The target was SirA, a protein from Gammaproteobacteria annotated as a response regulator; the sequence used here may represent only one domain.

Target sequence: MTDLTLPAYHHALDASGLACPMPLLKAKLELTQIHSGEVLKVTATDAASQRDFRSFARLAGHELLFEAQTDGAWHYWLRKG

The site was mostly helical. Target P21, in a loop, joined M22, L24, L25, L29, F56, L59 and A60 in a nonpolar surface, accompanied by the polar or charged K26, K28, T32, Q33, R51 and D52. The starting design was a 74-residue minibinder that met this surface with the first two of its three helices.

Starting binder: GPSKKEIIQAAINLANEVFKKIDKEKDEKLKEILREAVRKKLINGIINAPDDKLLKEYEKFKKFSEEMLKLLKQ

Here is the predicted structure of the unmutated complex.
């Protein structure tokens, strides 16, 4: 069974191994291809992504529903505004 | 004009080209400085731009990138 404490998501983007700001650019691209209200889960391995995704959600008008950190990776649930 | 998807994809392609050239630099401190400059340019431009400013921000990034690529001897 998947972890039931994590939010659901409609789409996933694996940006592991990419240095900032490439995860943000790829997330912006993915968001053009989904509907408002849908959730994109982004995974990144660059620690600098945490501040950048928080700022991106606020400035671009999306909602950062949840952040999680696993060993070596950061995960962001972005609801498209 | 180009769609927002096309503009963002073009920015991804150009950013990859620029980072590839920067990563060939042997001076690690210079690499850090140049990477940070490109990161800030992208974040303050295309990444956080509204849809109606995307083309303008892409053209700014393109000009910045062309200048940086000329300065890098590769």
């Amino acid at each position: 069974m998947t972890d039931l404490t994590l939010p659901a998501y409609h789409h996933a983007l694996d940006a592991s191994g990419l240095a900032c700001p490439m995860p943000l650019l790829k997330a912006k691209l993915e968001l053009t291809q989904i509907h408002s209200g849908e959730v994109l889960k982004v995974t990144a391995t660059d620690a600098a992504s945490q501040r950048d995704f928080r700022s991106f959600a606020r400035l671009a008008g999306h909602e950062l529903l949840f952040e999680a950190q696993t060993d070596g990776a950061w995960h962001y649930w972005l609801r498209k505004g | 004009g180009p769609s927002k998807k096309e503009i963002i994809q073009a920015a991804i392609n150009l950013a990859n080209e620029v980072f590839k050239k920067i990563d060939k630099e042997k001076d690690e401190k210079l690499k850090e400085i140049l990477r940070e400059a490109v990161r800030k340019k992208l974040i303050n431009g295309i990444i956080n731009a509204p849809d109606d400013k995307l083309l303008k921000e892409y053209e700014k990034f393109k000009k910045f990138s062309e200048e940086m690529l000329k300065l890098l001897k590769q």

All structures and effects on binding were computed, with each call resting on a model's assessment of the interface, and none was measured. Every candidate carried substitutions in the binder and was compared with its parent, the best design up to that point.

The first candidate was N48L/S65A. Binder N48, in helix 2, rested against target L59, while S65 in helix 3 had no stable contact. Predicted binding was greatly improved, and this candidate became the parent. L48 still met target L59, and A65 stayed off the interface. Leucine probably suited that hydrophobic neighbour better than a polar amide did, although alanine might also have helped by stabilising its helix.

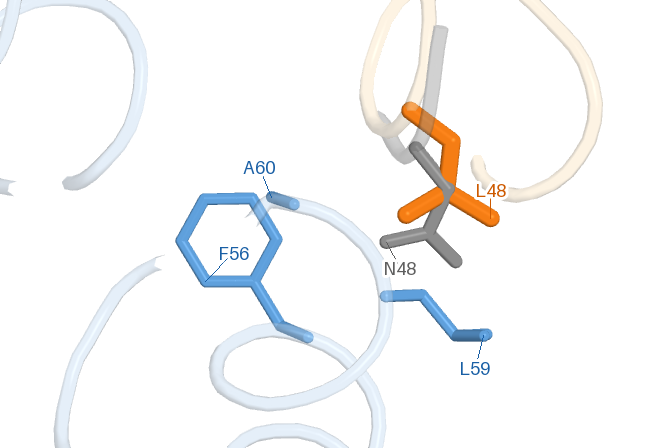
N48L is shown with target F56, L59 and A60, with the old side chain gray, the new one orange and target residues blue. In every panel, a dashed line is a polar contact in that particular model; the discussion ignores those that don't recur across predictions.

In K5E/L55Q, the original K5 lay against target L29 and hydrogen-bonded to Q33, whereas binder L55 had no lasting partner on the target. The mutant was expected to bind far less avidly than the parent and was dropped. E5 kept target L29 and exchanged Q33 for a hydrogen bond to T32. That modest rearrangement hardly explained the loss; replacing a leucine in helix 3 may have disturbed the binder's fold.

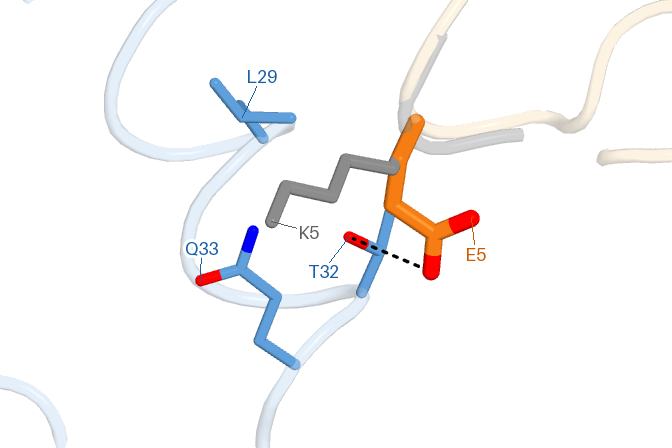
K5E is shown with target L29, T32 and Q33.

F19L/K41R/K63E changed a phenylalanine that touched target P21 and M22, along with two lysines outside the interface. Modelled engagement was reduced, so the parent stayed. L19 reached only target M22. Aromatic rings often stack well on proline, making the lost contact a plausible cause, though the three substitutions were not separated.

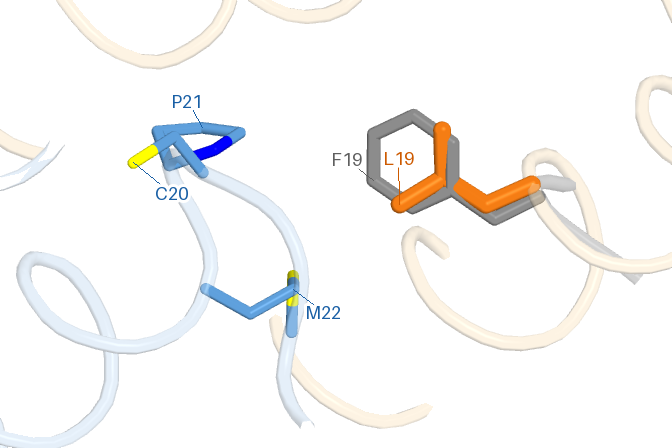
F19L is shown with target C20, P21 and M22.

Next came A11S/A15F/R39Y. Binder A11 grazed target L25, A15 sat on M22, and R39 touched P21 while forming a salt bridge with D52. Predicted binding was severely impaired. Y39 hydrogen-bonded to target R51 and D52, and F15 covered P21 and M22, but binder F19 lost both of those nonpolar partners and I43 lost target L24. The added bulk may have crowded out existing packing.

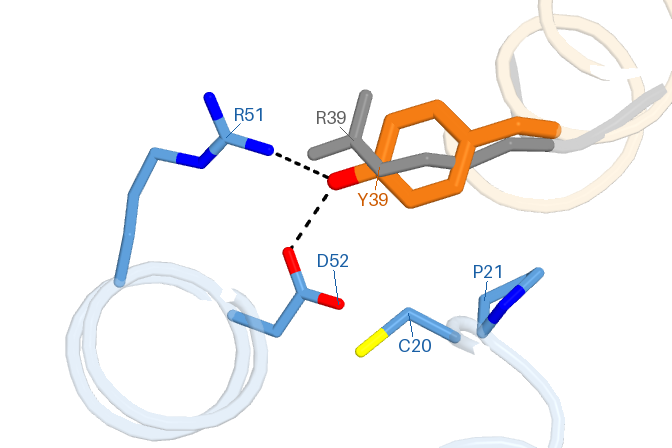
R39Y is shown with target C20, P21, R51 and D52.

K5E/N16E/K20E revisited the lysine beside target L29 and Q33. Binder N16 only brushed target M22, and K20 had no stable contact. This mutant was predicted to bind more avidly and became the parent. E5 lay against target L29 and T32, while E16 lightly touched M22 and K26. Added negative charge may have complemented that target lysine. K5E was evidently acceptable here, which pointed suspicion for the earlier loss toward L55Q.

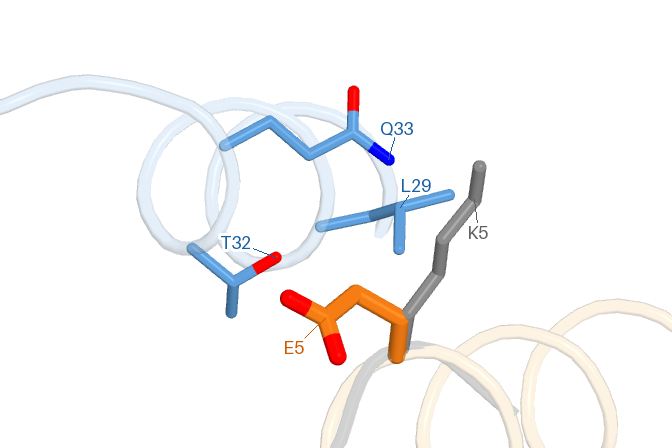
K5E is shown beside target L29, T32 and Q33.

I8Q/A49G altered two neighbours of target K28: binder I8 packed against it and L29, and the loop residue A49 made a backbone hydrogen bond to it. Computed engagement fell sharply. The complex could not be modelled reliably, so the new contacts were unknown. Glutamine may have weakened hydrophobic packing, and glycine may have loosened the loop.

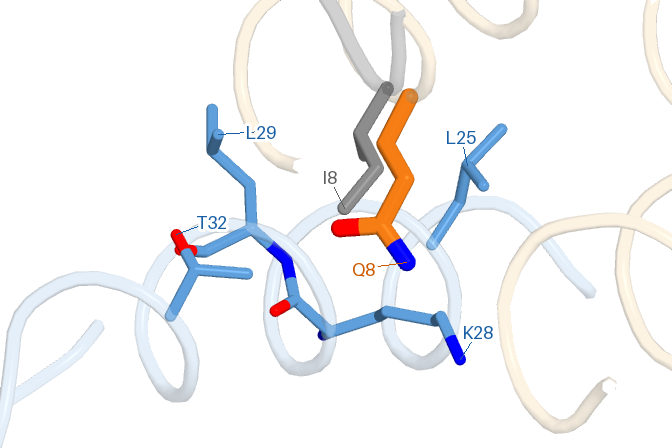
I8Q is laid onto the parent's pose, with target L25, K28, L29 and T32.

I47M/L48M changed the end of helix 2, where I47 contacted target P21, L24, L25 and F56, and L48 met L59. Predicted binding was greatly impaired. M47 lost target P21 but added packing on K28, M48 added F56, and binder I46 slipped off target L25. With so much contact surviving, the cause was uncertain; flexible methionines may have fitted less precisely.

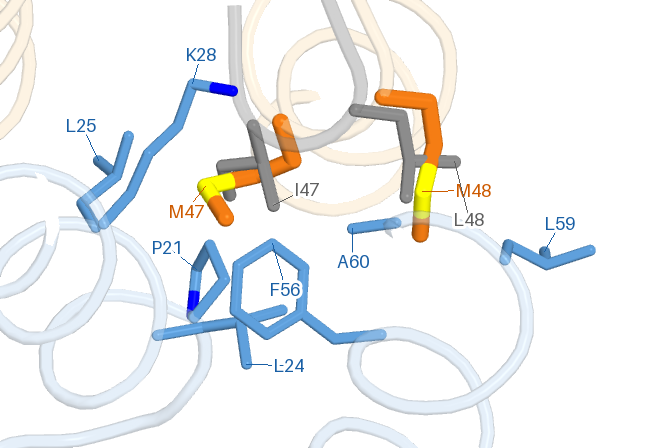
I47M/L48M is shown with target P21, L24, L25, K28, F56 and L59.

In E5D/R39Q/L42F, the parent's E5 touched target L29 and T32, its R39 paired with D52, and its L42 covered P21 and L25. The mutant was expected to bind much more weakly. D5 made only glancing contacts, Q39 lost the salt bridge, and F42 had no stable partner. Binder I43, I46 and I47 also shed contacts, suggesting that helix 2 sat less snugly.

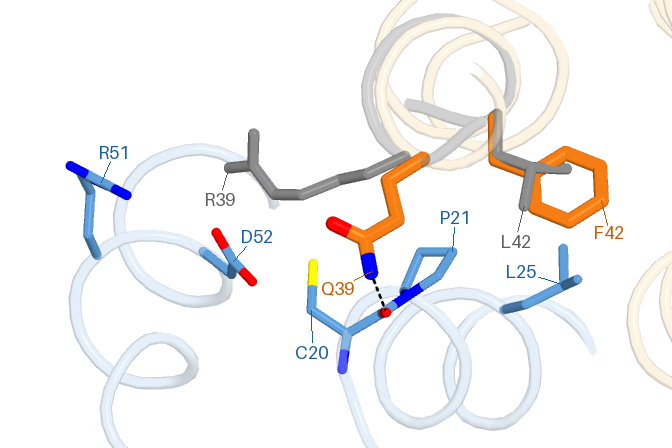
R39Q/L42F is shown with target P21, L25, R51 and D52.

L14F/L54V replaced one leucine with no regular target contact and another, L54, that skimmed target K28. Modelled engagement was comparable to that of the parent, which was retained. F14 stayed off the target and V54 still skimmed K28, so neither seemed to add anything. Binder L42 and I46 lost their packing on target L25 without evident cost.

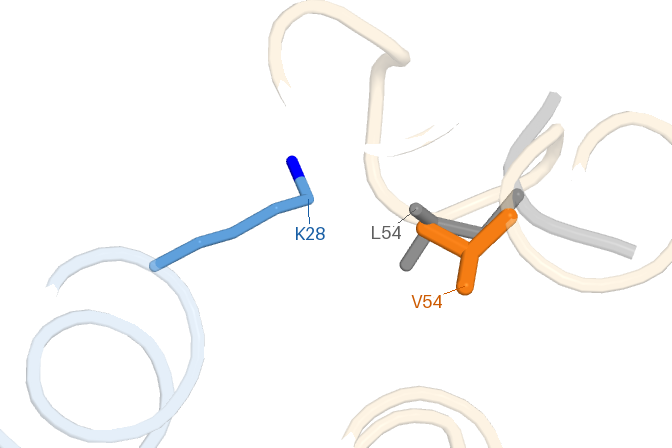
L54V is shown with target K28.

K4L/L42F/I43T followed. Binder K4 leaned on target T32, L42 on P21 and L25, and I43 on P21 and L24. Predicted binding was strongly impaired. F42 kept the leucine's partners, but L4 scarcely reached target T32, T43 left the interface, and binder I47 lost target P21. The smaller, more polar threonine may have served this patch poorly, though L42F had now appeared in two large losses.

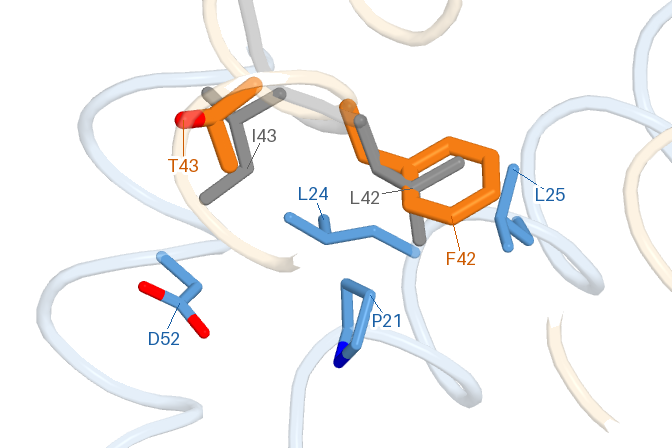
L42F/I43T is shown with target P21, L24, L25 and D52.

I12V/I46R/I47V replaced three isoleucines. I12 spanned target M22, L25, K26 and L29, while I46 and I47 both touched L25 and made backbone hydrogen bonds to K28. The mutant was predicted to bind far less avidly, and no dependable binding arrangement emerged. Shortening two packing side chains could have left gaps, and arginine could have been repelled by target K28.

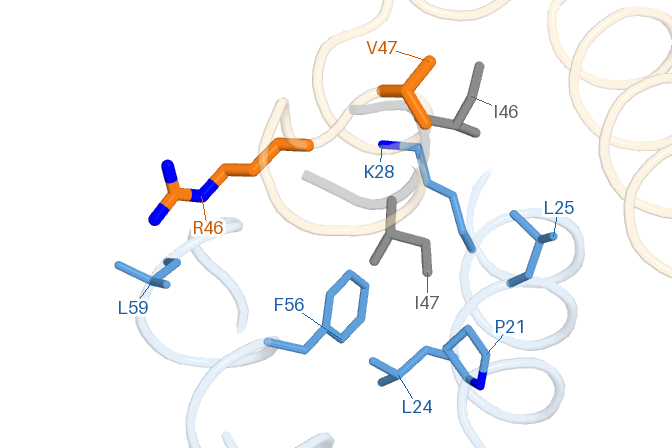
I46R/I47V is laid onto the parent's pose, with target P21, L24, L25, K28 and F56.

E5T/R39P removed the glutamate beside target L29 and T32 and the arginine bridging to target D52. Computed engagement was about the same, and the parent was kept. T5 hydrogen-bonded to target T32, and P39 nestled against target C20 and P21. The salt bridge thus looked dispensable, perhaps because nearby target R51 also repelled the arginine. Proline usually disrupts helices, so its tolerance here was no general rule.

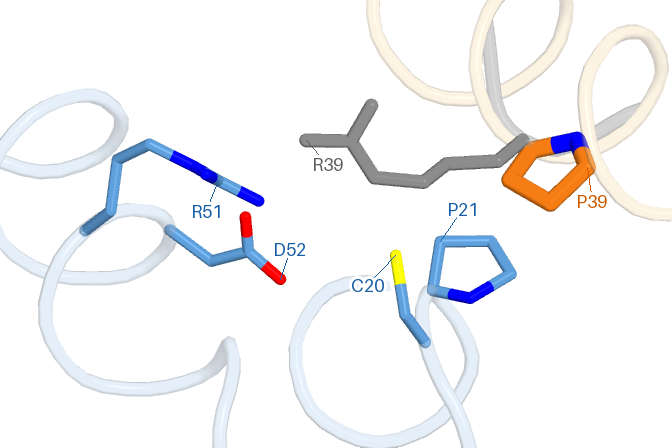
R39P is shown with target C20, P21, R51 and D52.

I12V/L48V shortened the isoleucine lying across target M22, L25, K26 and L29 and the leucine on target L59. Predicted binding was heavily impaired. V48 still met L59, but V12 retained only L25, and binder E5, L42 and I46 also lost packing. Position 12 probably needed isoleucine's reach, although valine's weaker preference for helices could have mattered at either site.

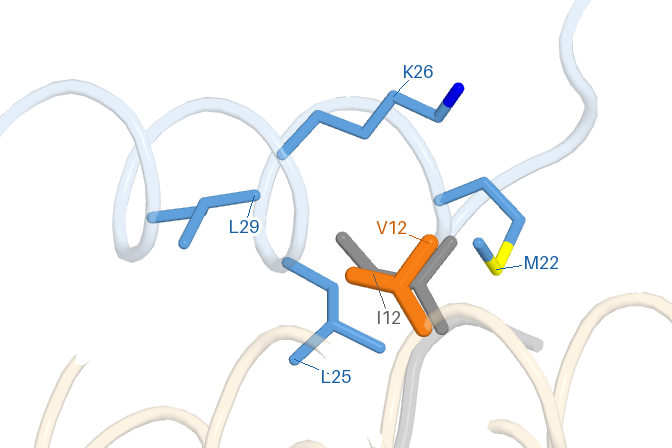
I12V is shown with target M22, L25, K26 and L29.

In K4H/I47Y/L54Q, the old K4 touched target T32, I47 sat among P21, L24, L25 and F56, and L54 grazed K28. The mutant was expected to bind far more weakly, and its placement on the target was uncertain. Tyrosine may have been too large for the space at position 47, but the other substitutions could not be excluded.

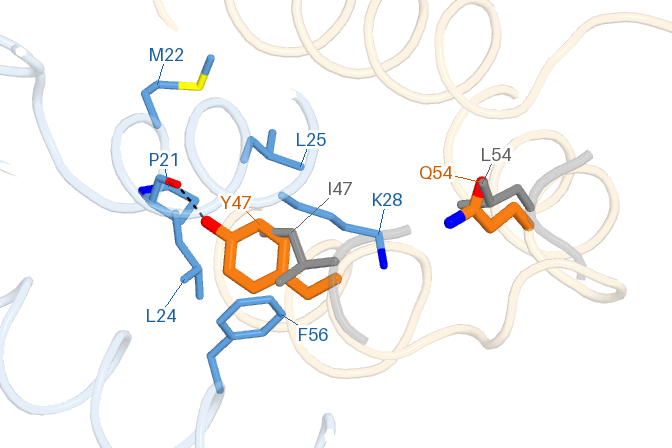
I47Y/L54Q is laid onto the parent's pose, with target P21, L24, L25, K28 and F56.

K4R/E5K/I46V changed binder K4, on target T32; E5, on L29 and T32; and I46, on L25. Modelled engagement was essentially unchanged, leaving the parent in place. R4 just brushed target T32, and K5 returned to L29 and Q33. V46 lost target L25 but preserved the backbone hydrogen bond to K28. Position 5 appeared to accept either charge.

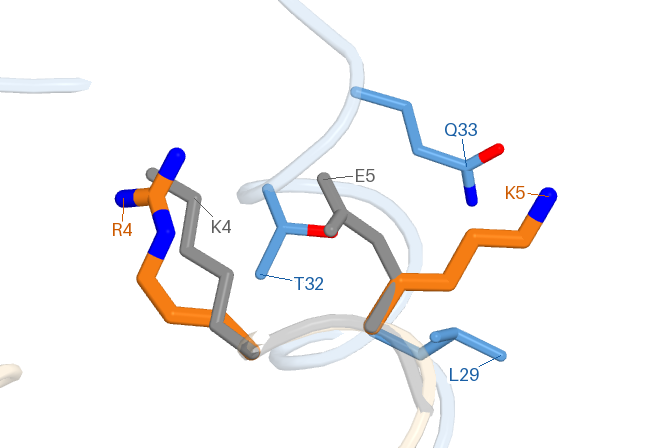
K4R/E5K is shown with target L29, T32 and Q33.

F19V/I46L replaced the ring over target P21 and M22 and the isoleucine beside target L25 and K28. Predicted binding was impaired. V19 made no consistent contact, and L46 packed against target K28 without the backbone hydrogen bond. Either change could have been responsible, but the echo of F19L suggested that position 19 benefited from a large ring.

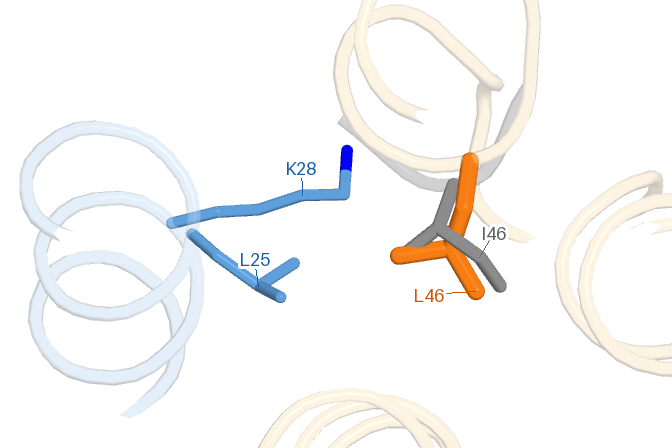
I46L is shown with target L25 and K28.

In I8E/R39I/I46M, the parent's I8 contacted target K28 and L29, its R39 met P21 and D52, and its I46 met L25 and K28. The mutant was predicted to bind much less avidly and gave no trustworthy model of the complex. As with I8Q, a polar group had replaced a hydrophobic contact, a likely cost that neither candidate isolated.

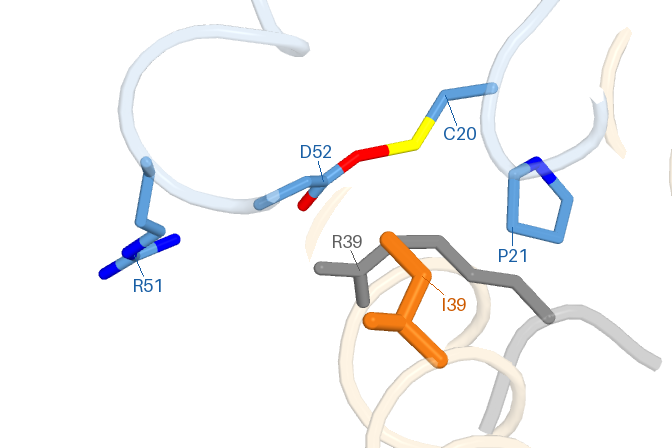
R39I is shown with target C20, P21, R51 and D52.

The best design overall was the fifth candidate, which carried K5E/N16E/K20E/N48L/S65A relative to the start. It was predicted to bind far better than the starting design, and its interface was modelled with confidence.

Final binder: GPSKEEIIQAAINLAEEVFEKIDKEKDEKLKEILREAVRKKLINGIILAPDDKLLKEYEKFKKFAEEMLKLLKQ

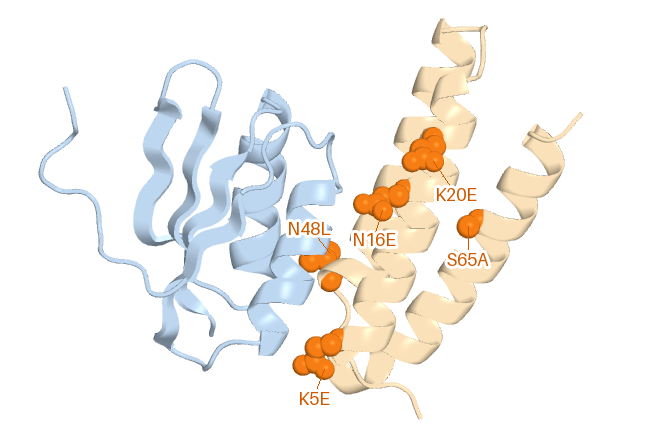
The final complex is shown with the target pale blue, the binder pale orange and side chains that differ from the start as orange spheres.

Because substitutions always came in groups, the preferences at each position remained inferences. The predictions favored closely fitted hydrophobic side chains along two binder helices. On helix 1, these were I8 and I12 over the target surface around L25 and L29, a small A15 on M22, and an aromatic F19 over P21 and M22. On helix 2, they were aliphatic L42, I43 and I47 around target P21, L24, L25 and F56, with L48 against L59. The backbone at binder positions 46, 47 and 49 held target K28 through hydrogen bonds.

The predictions allowed more freedom at binder positions 5 and 39, accepted valine at 46, and favored glutamates at 5, 16 and 20 as a set. They disfavored candidates with polar residues at 8 or 43, smaller ones at 12 or 19, bulky rings at 15 or 42, or any of the replacements tried for I47.